# A minibinder at the surface of a PemK/MazF toxin

The target was a PemK/MazF family toxin from a type II toxin-antitoxin system of Streptococcaceae: MTERTEKQRLLNDWATKKGRIALDFFRLRSGMSWWEKEKGDIFWCDLGENIGQETSKKRPVVVLSSSKRNKRLSHITVAPITSTIKYKKIGDVTSGLKYPFHFLMKSNVYRFLDNDSVIKLEQLRTISKNRLDGYPIGKLSDEDLKIINKKISNFLDL

The starting design was a 66-residue minibinder: GANYMREISEMAMENGFKMAVYNKDGKVWVVLGKDGKEYVFSAKNARDLYKKVKAFIEEYRRLMRQ

Folding the sequences together gives this model.
């Protein structure tokens, strides 16, 4: 099976699921303002199948938009979390994260994680709240949110 | 990443519990709430927490069938 053929299959499967999620929005819309999504909350989220290097699939995301503003909107801004961690290498030696816009979450600090993971802050994305699955499964510390805010600001030249 | 916590969340929703998660004192905590009662669980990692919550949910289901 070629890479293109597998991608086409995944896009077809997502098209059906995307349709269900999109139509569910109309049933859920009137109550969505009461779905309190606080900055730093981590949820499972269906990002679906996307284009090129855009993050896809069902995976954890962290809510990064303002808690106050989230209350009044049906959509929020998130960044994806992945257990695929890319390191900078100097010869045979691993030296820190490859990208300054990733944030490392150690599982011995964030004990709700199965494994060490990174937040990909270059992949900020606005999504409808009804892409989120279930209850929050974790939350970032205030200390780490301060670091993450600075990384986002730097990535966006603010 | 967080498959154990996803499983806990799914069990909570399927059985009508509200759920909150805390990362405190070197542990992960889950509080399940239903009918004015709270059930509190903690463990040093998500796998051990999942085992505790699963055992509770299984017993809860058994008692509710009576």
């Amino acid at each position: 099976m070629t890479e293109r053929t597998e991608k086409q299959r995944l896009l077809n499967d997502w098209a059906t699921k995307k349709g269900r999620i999109a139509l569910d929005f109309f049933r859920l819309r009137s109550g969505m303002s009461w779905w309190e999504k606080e900055k730093g909350d981590i949820f499972w989220c269906d990002l679906g199948e996307n284009i090129g290097q855009e993050t896809s699939k069902k995976r954890p995301v962290v809510v990064l938009s303002s808690s106050k503003r989230n209350k009044r909107l049906s959509h929020i801004t998130v960044a994806p979390i992945t257990s695929t961690i890319k390191y900078k290498k100097i010869g045979d030696v691993t030296s820190g994260l490859k990208y300054p816009f990733h944030f490392l979450m150690k599982s011995n600090v964030y004990r709700f994680l199965d494994n060490d993971s990174v937040i990909k802050l270059e992949q900020l994305r606005t999504i409808s709240k009804n892409r989120l699955d279930g209850y929050p499964i974790g939350k970032l510390s205030d200390e780490d949110l301060k670091i993450i805010n600075k990384k986002i600001s730097n990535f966006l030249d603010l | 990443g967080a498959n154990y916590m996803r499983e806990i969340s799914e069990m909570a929703m399927e059985n009508g519990f509200k759920m909150a998660v805390y990362n405190k004192d070197g542990k992960v905590w889950v509080v399940l709430g239903k009918d004015g009662k709270e059930y509190v669980f903690s463990a040093k990692n998500a796998r051990d927490l999942y085992k505790k919550v699963k055992a509770f949910i299984e017993e809860y289901r058994r008692l509710m069938r009576q």

The site on the target combined strand residues, notably Trp44 and Ile137, with two loop segments, Val109 to Asp114 and Asp133 to Tyr135. The binder's N-terminus and first helix lay against Trp44 and reached both segments. Its first two strands covered Tyr135, Ile137 and Phe112, while the start of its second helix met Arg111.

All structures and outcomes described here were computed, and none was measured. Each mutant carried one edit and was compared with the parent, meaning the best design up to that point.

## The first helix and its flanking loops

The first edit, p.Arg6His, replaced a residue of the binder's first helix that packed on the target's Trp44 and sat close to the like charge of its Lys58. According to the model, the edit likely enhanced binding. His6 kept the Trp44 contact and formed a hydrogen bond to the target's Asp133. A shorter, largely neutral side chain probably relieved the repulsion while preserving a flat surface against the indole ring. This mutant became the parent.

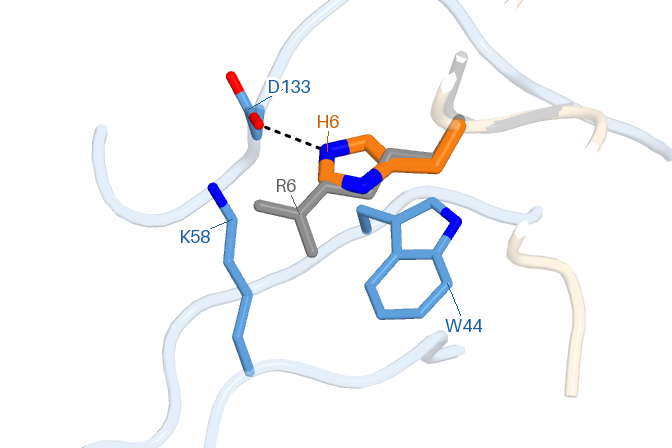
The p.Arg6His edit near the target's Trp44, Lys58 and Asp133, with the old side chain in gray, the new one in orange and target residues in blue. In every panel, a dashed line is a polar contact in that particular model; only those that persist from model to model count as bonds in the text.

In the loop after that helix, p.Phe17Ala trimmed a residue whose backbone was hydrogen-bonded to the target's Tyr135. What the edit produced was much weaker predicted binding. Ala17 made the same hydrogen bond, so the contacts did not explain the loss. The missing ring may have supported the binder's own fold.

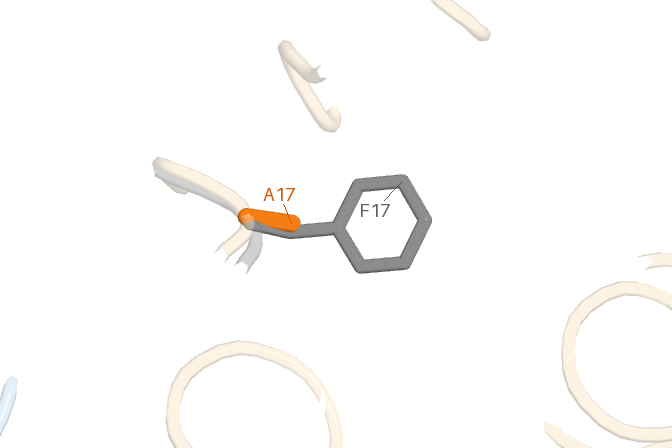
The p.Phe17Ala edit, with no target residue near enough to be drawn.

With p.His6Leu, an aliphatic side chain replaced the histidine that touched the target's Trp44 and Asp133. Relative to the parent, the edit greatly weakened the modelled association, and the mutant could not be placed reliably on the target. Leucine has neither a flat ring nor polar side-chain atoms, so removing positive charge was apparently not all that histidine had contributed.

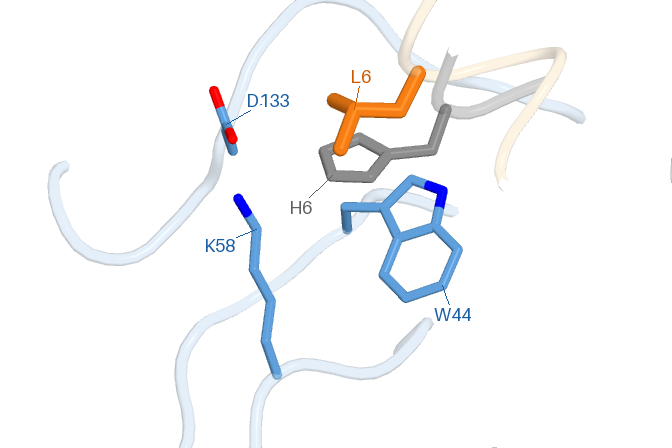
The p.His6Leu edit beside the target's Trp44, Lys58 and Asp133.

Near the binder's N-terminus, p.Ala2Lys altered a loop residue that packed on the target's Trp44 and bonded to it through the backbone. By the model's account, it likely diminished binding severely. No dependable pose emerged. The target's Trp44, Phe112 and Ile137 made this neighborhood hydrophobic, and burying a charged amine there would probably have been costly.

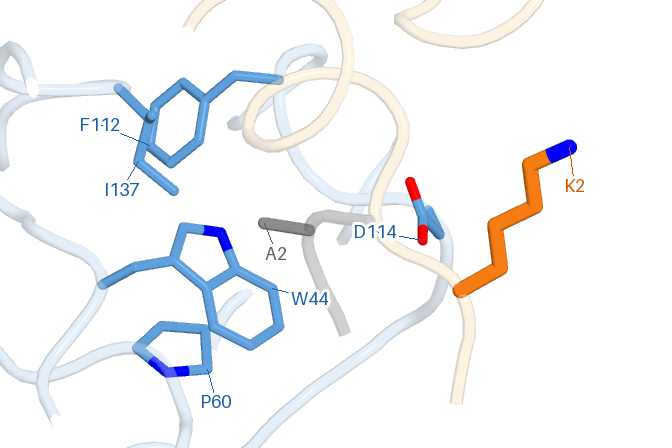
The p.Ala2Lys mutant laid onto the parent's pose, with the target's Trp44, Pro60, Phe112, Asp114 and Ile137.

The edit p.Phe17Ile returned to the binder loop whose backbone bonded to the target's Tyr135. It left predicted binding essentially unaltered, and Ile17 retained the bond. Taken with the alanine mutant, this suggested that the position needed hydrophobic bulk but not necessarily a ring. The parent kept Phe17.

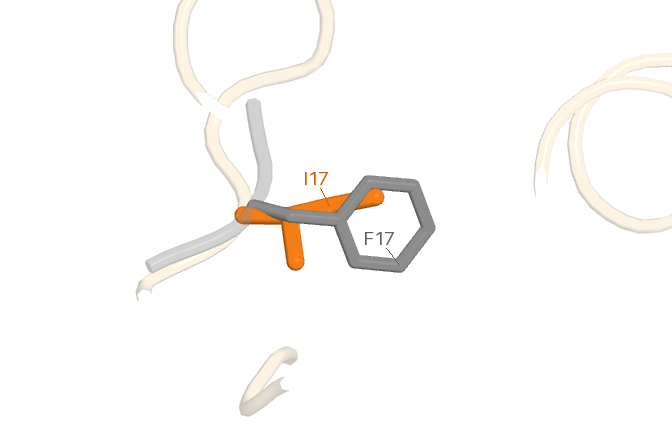
The p.Phe17Ile edit, with no target residue within drawing range.

In p.Ala2Arg, a long side chain ending in a guanidinium group replaced the methyl that rested on the target's Trp44. Compared with the parent, the computed association was far weaker, and its geometry was uncertain. Arginine can stack on aromatic rings, but, as with lysine, the cost of stripping water from its charge probably outweighed any gain.

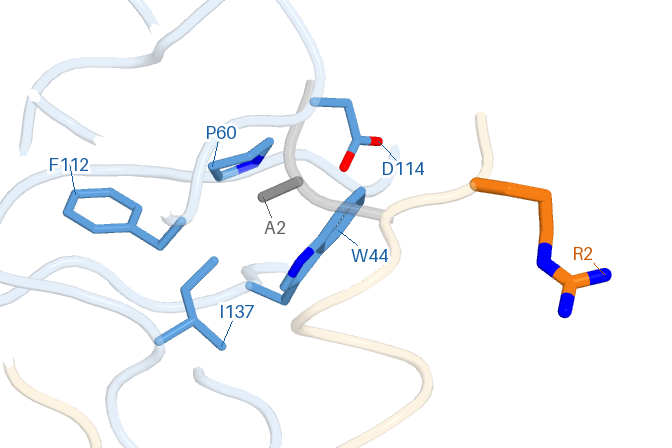
The p.Ala2Arg mutant superposed on the parent's pose, among the target's Trp44, Pro60, Phe112, Asp114 and Ile137.

The binder's Met5, in the first helix, packed on the target's Phe112 and Ile137, and p.Met5Leu exchanged it for another hydrophobic residue. The model indicated that this likely reduced binding sharply, and it offered no trustworthy arrangement of the complex. Shape was the probable cause: an unbranched, flexible methionine can settle into gaps that a forked leucine cannot.

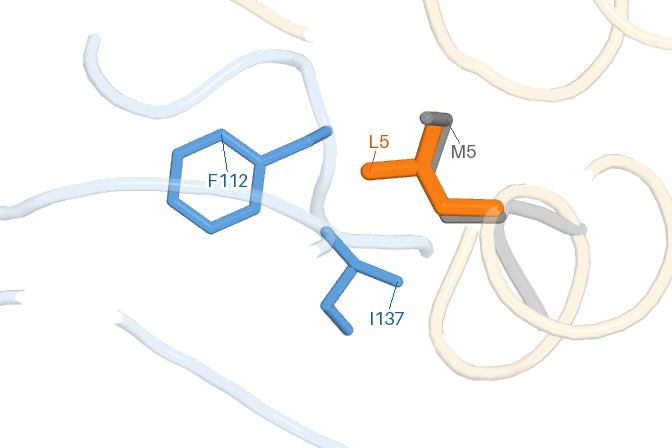
The p.Met5Leu mutant placed in the parent's pose, against the target's Phe112 and Ile137.

## Along the target's two loop segments

The edit p.Lys44Gln removed a charge from the loop before the binder's second helix, where the backbone of Lys44 bonded to the target's Arg111. The result was about the same predicted binding. Gln44 preserved the bond, as was reasonable for a contact made by main-chain atoms. The edit was not carried forward.

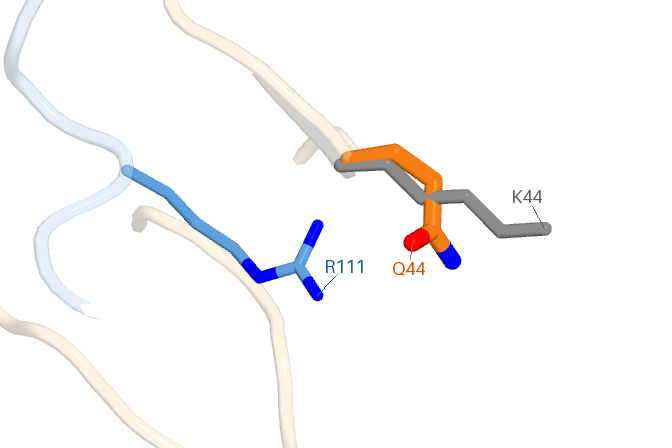
The p.Lys44Gln edit next to the target's Arg111.

In the binder's first helix, p.Ser9Asn lengthened a residue that, in the parent, only grazed the target's Gly134 and Tyr135. Relative to that parent, it strengthened the modelled association. Asn9 hydrogen-bonded to the backbone of the target's Asp133 and Tyr135 and packed on Gly134. Its amide, able both to donate and to accept, probably spanned a gap that serine bridged poorly. Elsewhere, the binder's Asn3 lost its packing on Trp44, and Phe17 lost its bond to Tyr135. The mutant, with His6 and Asn9, became the parent.

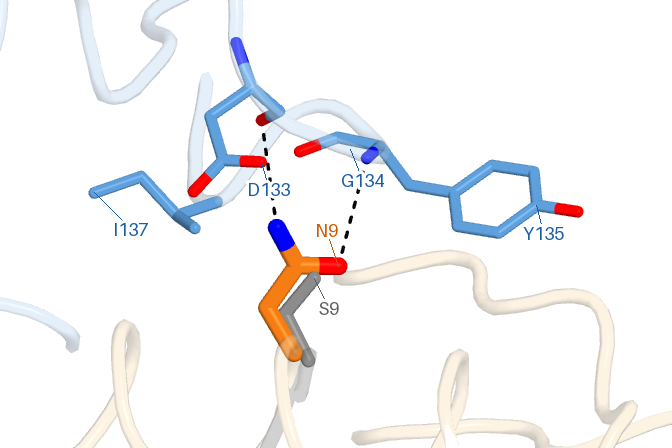
The p.Ser9Asn edit with the target's Asp133, Gly134, Tyr135 and Ile137.

At the start of the binder's second helix, p.Ala46Leu enlarged a residue that packed on the target's Phe112 and shared a backbone-to-backbone hydrogen bond with Arg111. From the model's assessment, it likely diminished binding greatly, and no credible pose was found. Such a bond requires the two main chains to approach closely, and leucine probably held them apart.

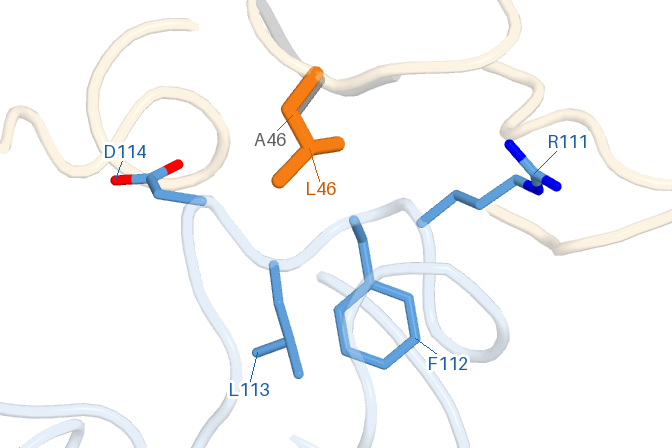
The p.Ala46Leu mutant laid onto the parent's pose, beside the target's Arg111, Phe112, Leu113 and Asp114.

On the binder's second strand, p.Val28Glu put an acid in place of a valine that packed on the target's Arg111 and Phe112. What followed was far weaker predicted binding, without a well-defined complex. A salt bridge to Arg111 was conceivable, but the edit probably forced a carboxylate against the face of Phe112. It also removed a β-branched residue well suited to a strand.

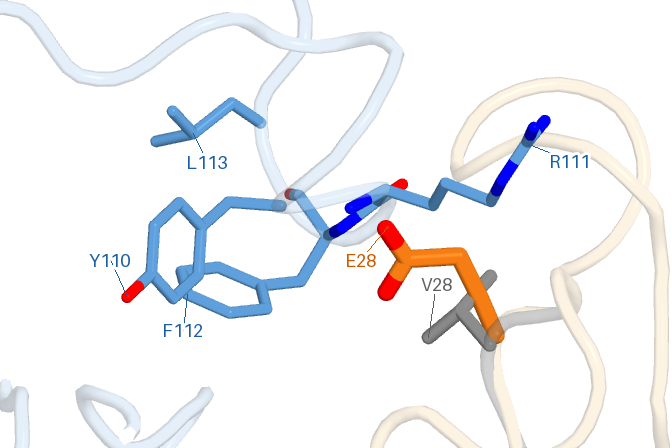
The p.Val28Glu mutant in the parent's pose, facing the target's Tyr110, Arg111, Phe112 and Leu113.

## Around the target's Trp44

The edit p.His6Arg restored the binder's original residue, now alongside Asn9. In this parent, His6 packed on the target's Trp44 but no longer bonded to Asp133. Against the parent, the reversal greatly weakened the computed association. Arg6 made no persistent contact with the target. Histidine's advantage therefore seemed to rest less on the Asp133 bond than on offering Trp44 a compact ring with little charge.

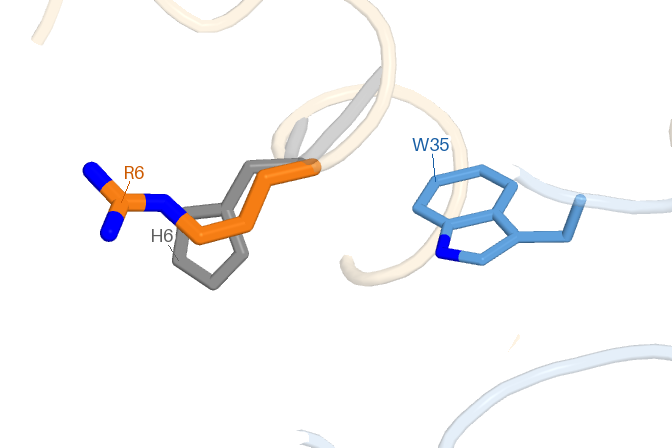
The p.His6Arg edit, with the parent binder laid onto the mutant's pose and the target's Trp35 drawn.

With p.Ala2Phe, an aromatic ring replaced the small binder side chain that lay on the target's Trp44, where its backbone also formed a hydrogen bond. According to the model, the edit likely enhanced binding. Phe2 packed among the target's Ile42, Trp44, Pro60, Ile81, Phe112, Leu113 and Ile137, and its backbone now bonded to Asp114. Nearby, the binder's Gly1 gained a bond to Asn115, Asn9 packing on Ile137, and Asn23 packing on Phe112.

Alanine had apparently left a hydrophobic pocket unfilled. Since a large side chain fitted, the earlier losses with lysine and arginine more plausibly reflected charge than size. This mutant, carrying Phe2, His6 and Asn9, became the parent.

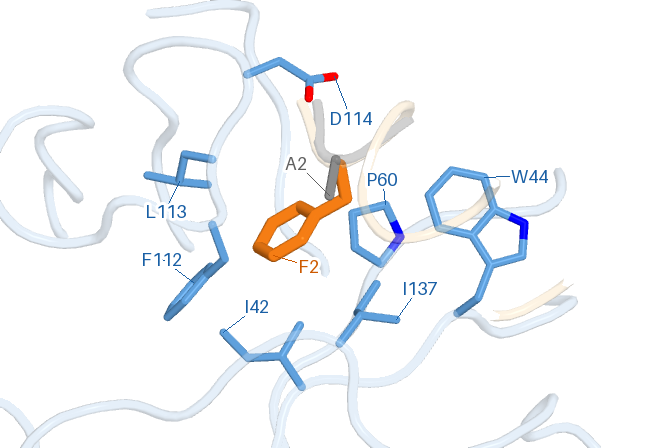
The p.Ala2Phe edit among the target's Ile42, Trp44, Pro60, Phe112, Leu113, Asp114 and Ile137.

## The binder's sheet and adjoining turns

The edit p.Phe17Lys introduced a charge at a binder loop position that by now only brushed the target's Tyr135. It produced much weaker predicted binding, and the model settled on no reliable pose. So slight a contact could hardly account for this. With isoleucine tolerated and alanine not, the likelier explanation was again that a bulky nonpolar residue braced the binder itself.

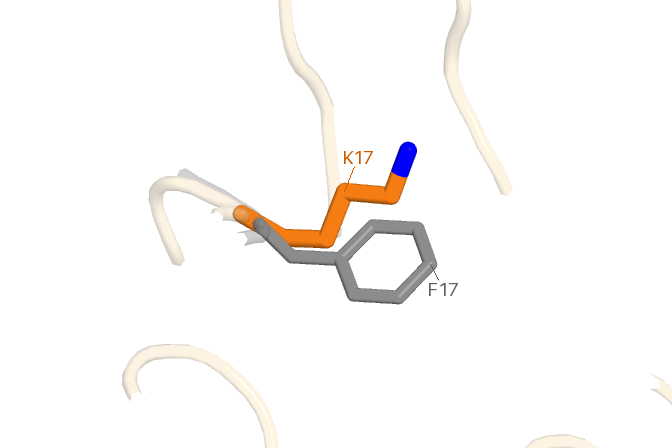
The p.Phe17Lys mutant superposed on the parent's pose, with no target residue close enough to appear.

In p.Lys44Tyr, an aromatic residue took the binder loop position whose backbone bonded to the target's Arg111. Relative to the parent, the modelled association was little changed. Tyr44 kept that bond, although the binder's Gly26 lost its own to Arg111. The similar showing of lysine, glutamine and tyrosine suggested that this side chain mattered little. Lys44 was retained.

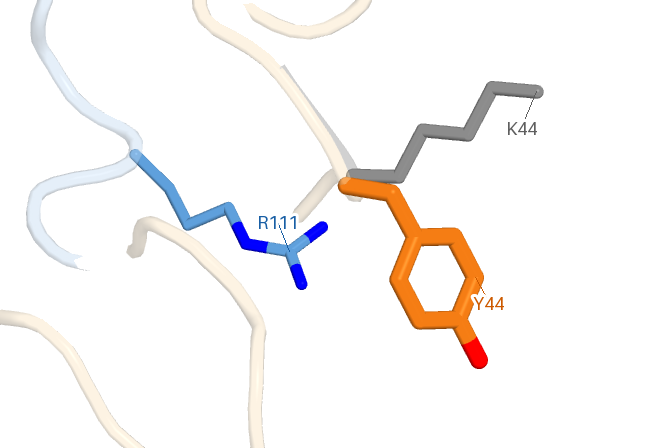
The p.Lys44Tyr edit beside the target's Arg111.

The edit p.Ala46Leu was then made in the parent containing Phe2, where the binder's Ala46 still touched the target's Phe112 and paired with the backbone of Arg111. The model again indicated that it likely diminished binding severely, leaving the pose unresolved. Filling the pocket at position 2 evidently did not offset the presumed crowding here.

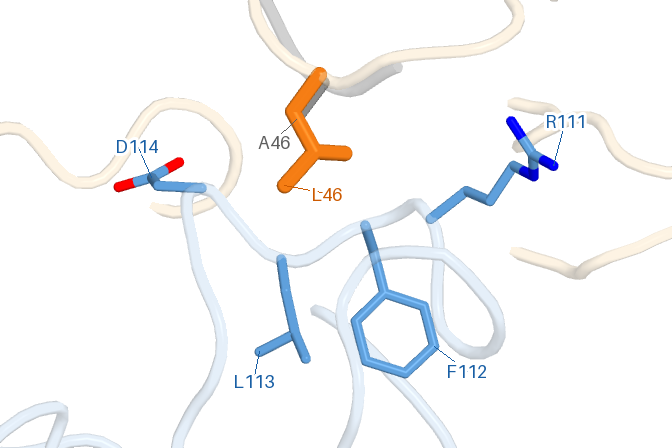
The p.Ala46Leu mutant laid onto the pose of the Phe2 parent, with the target's Arg111, Phe112, Leu113 and Asp114.

On the binder's first strand, p.Val21Leu added a methylene group to a residue packed on the target's Phe112 and Ile137. What it produced was far weaker predicted binding, with no convincing placement on the target. Leucine reaches farther and lacks valine's β-branch, so it may have overfilled a snug contact or unsettled the strand.

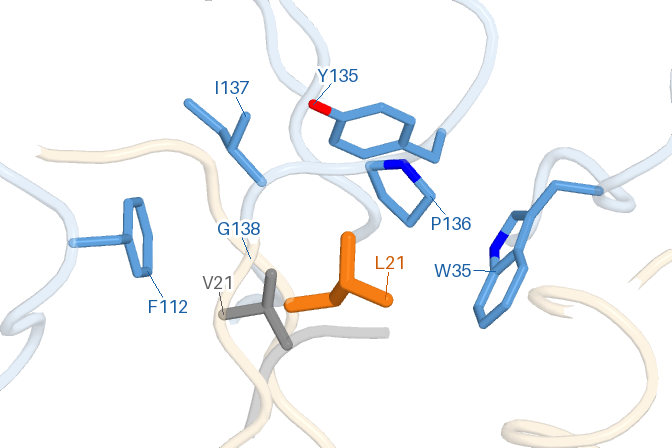
The p.Val21Leu mutant in the parent's pose, with the target's Trp35, Phe112, Tyr135, Pro136, Ile137 and Gly138.

## The interface as a whole

The best design combined p.Ala2Phe, p.Arg6His and p.Ser9Asn. It was predicted to bind far better than the starting design, and its interface was modelled with confidence.

Its sequence was: GFNYMHEINEMAMENGFKMAVYNKDGKVWVVLGKDGKEYVFSAKNARDLYKKVKAFIEEYRRLMRQ

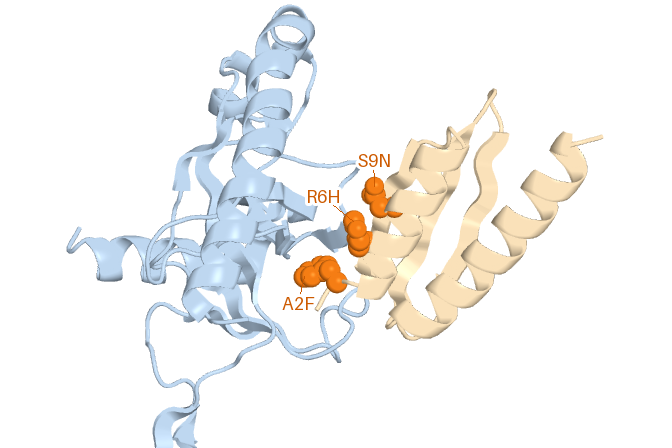
The whole final complex, with the target in pale blue, the binder in pale orange and the side chains that differ from the start as orange spheres.

The predictions favored a hydrophobic center held by hydrogen bonds that mostly involved backbone atoms. On the binder, they called for an aromatic ring at position 2 to fill the pocket beside the target's Trp44, histidine at position 6 to rest on that tryptophan, and an amide at position 9 to reach the backbone of Tyr135. Around the target's Phe112, they favored a flexible Met5, compact Val21 and Val28, and a small Ala46 that let the backbone meet Arg111. Position 17 needed hydrophobic bulk, probably for the binder's own structure, whereas position 44 accepted varied side chains.

The predictions disfavored positive charge at binder positions 2, 6 and 17, an acid at 28, and truncation at 17. They also disfavored leucine at 5, 6, 21 and 46. On this target, added bulk appeared to help where a pocket lay open, while closely fitted contacts were best left in their original shape.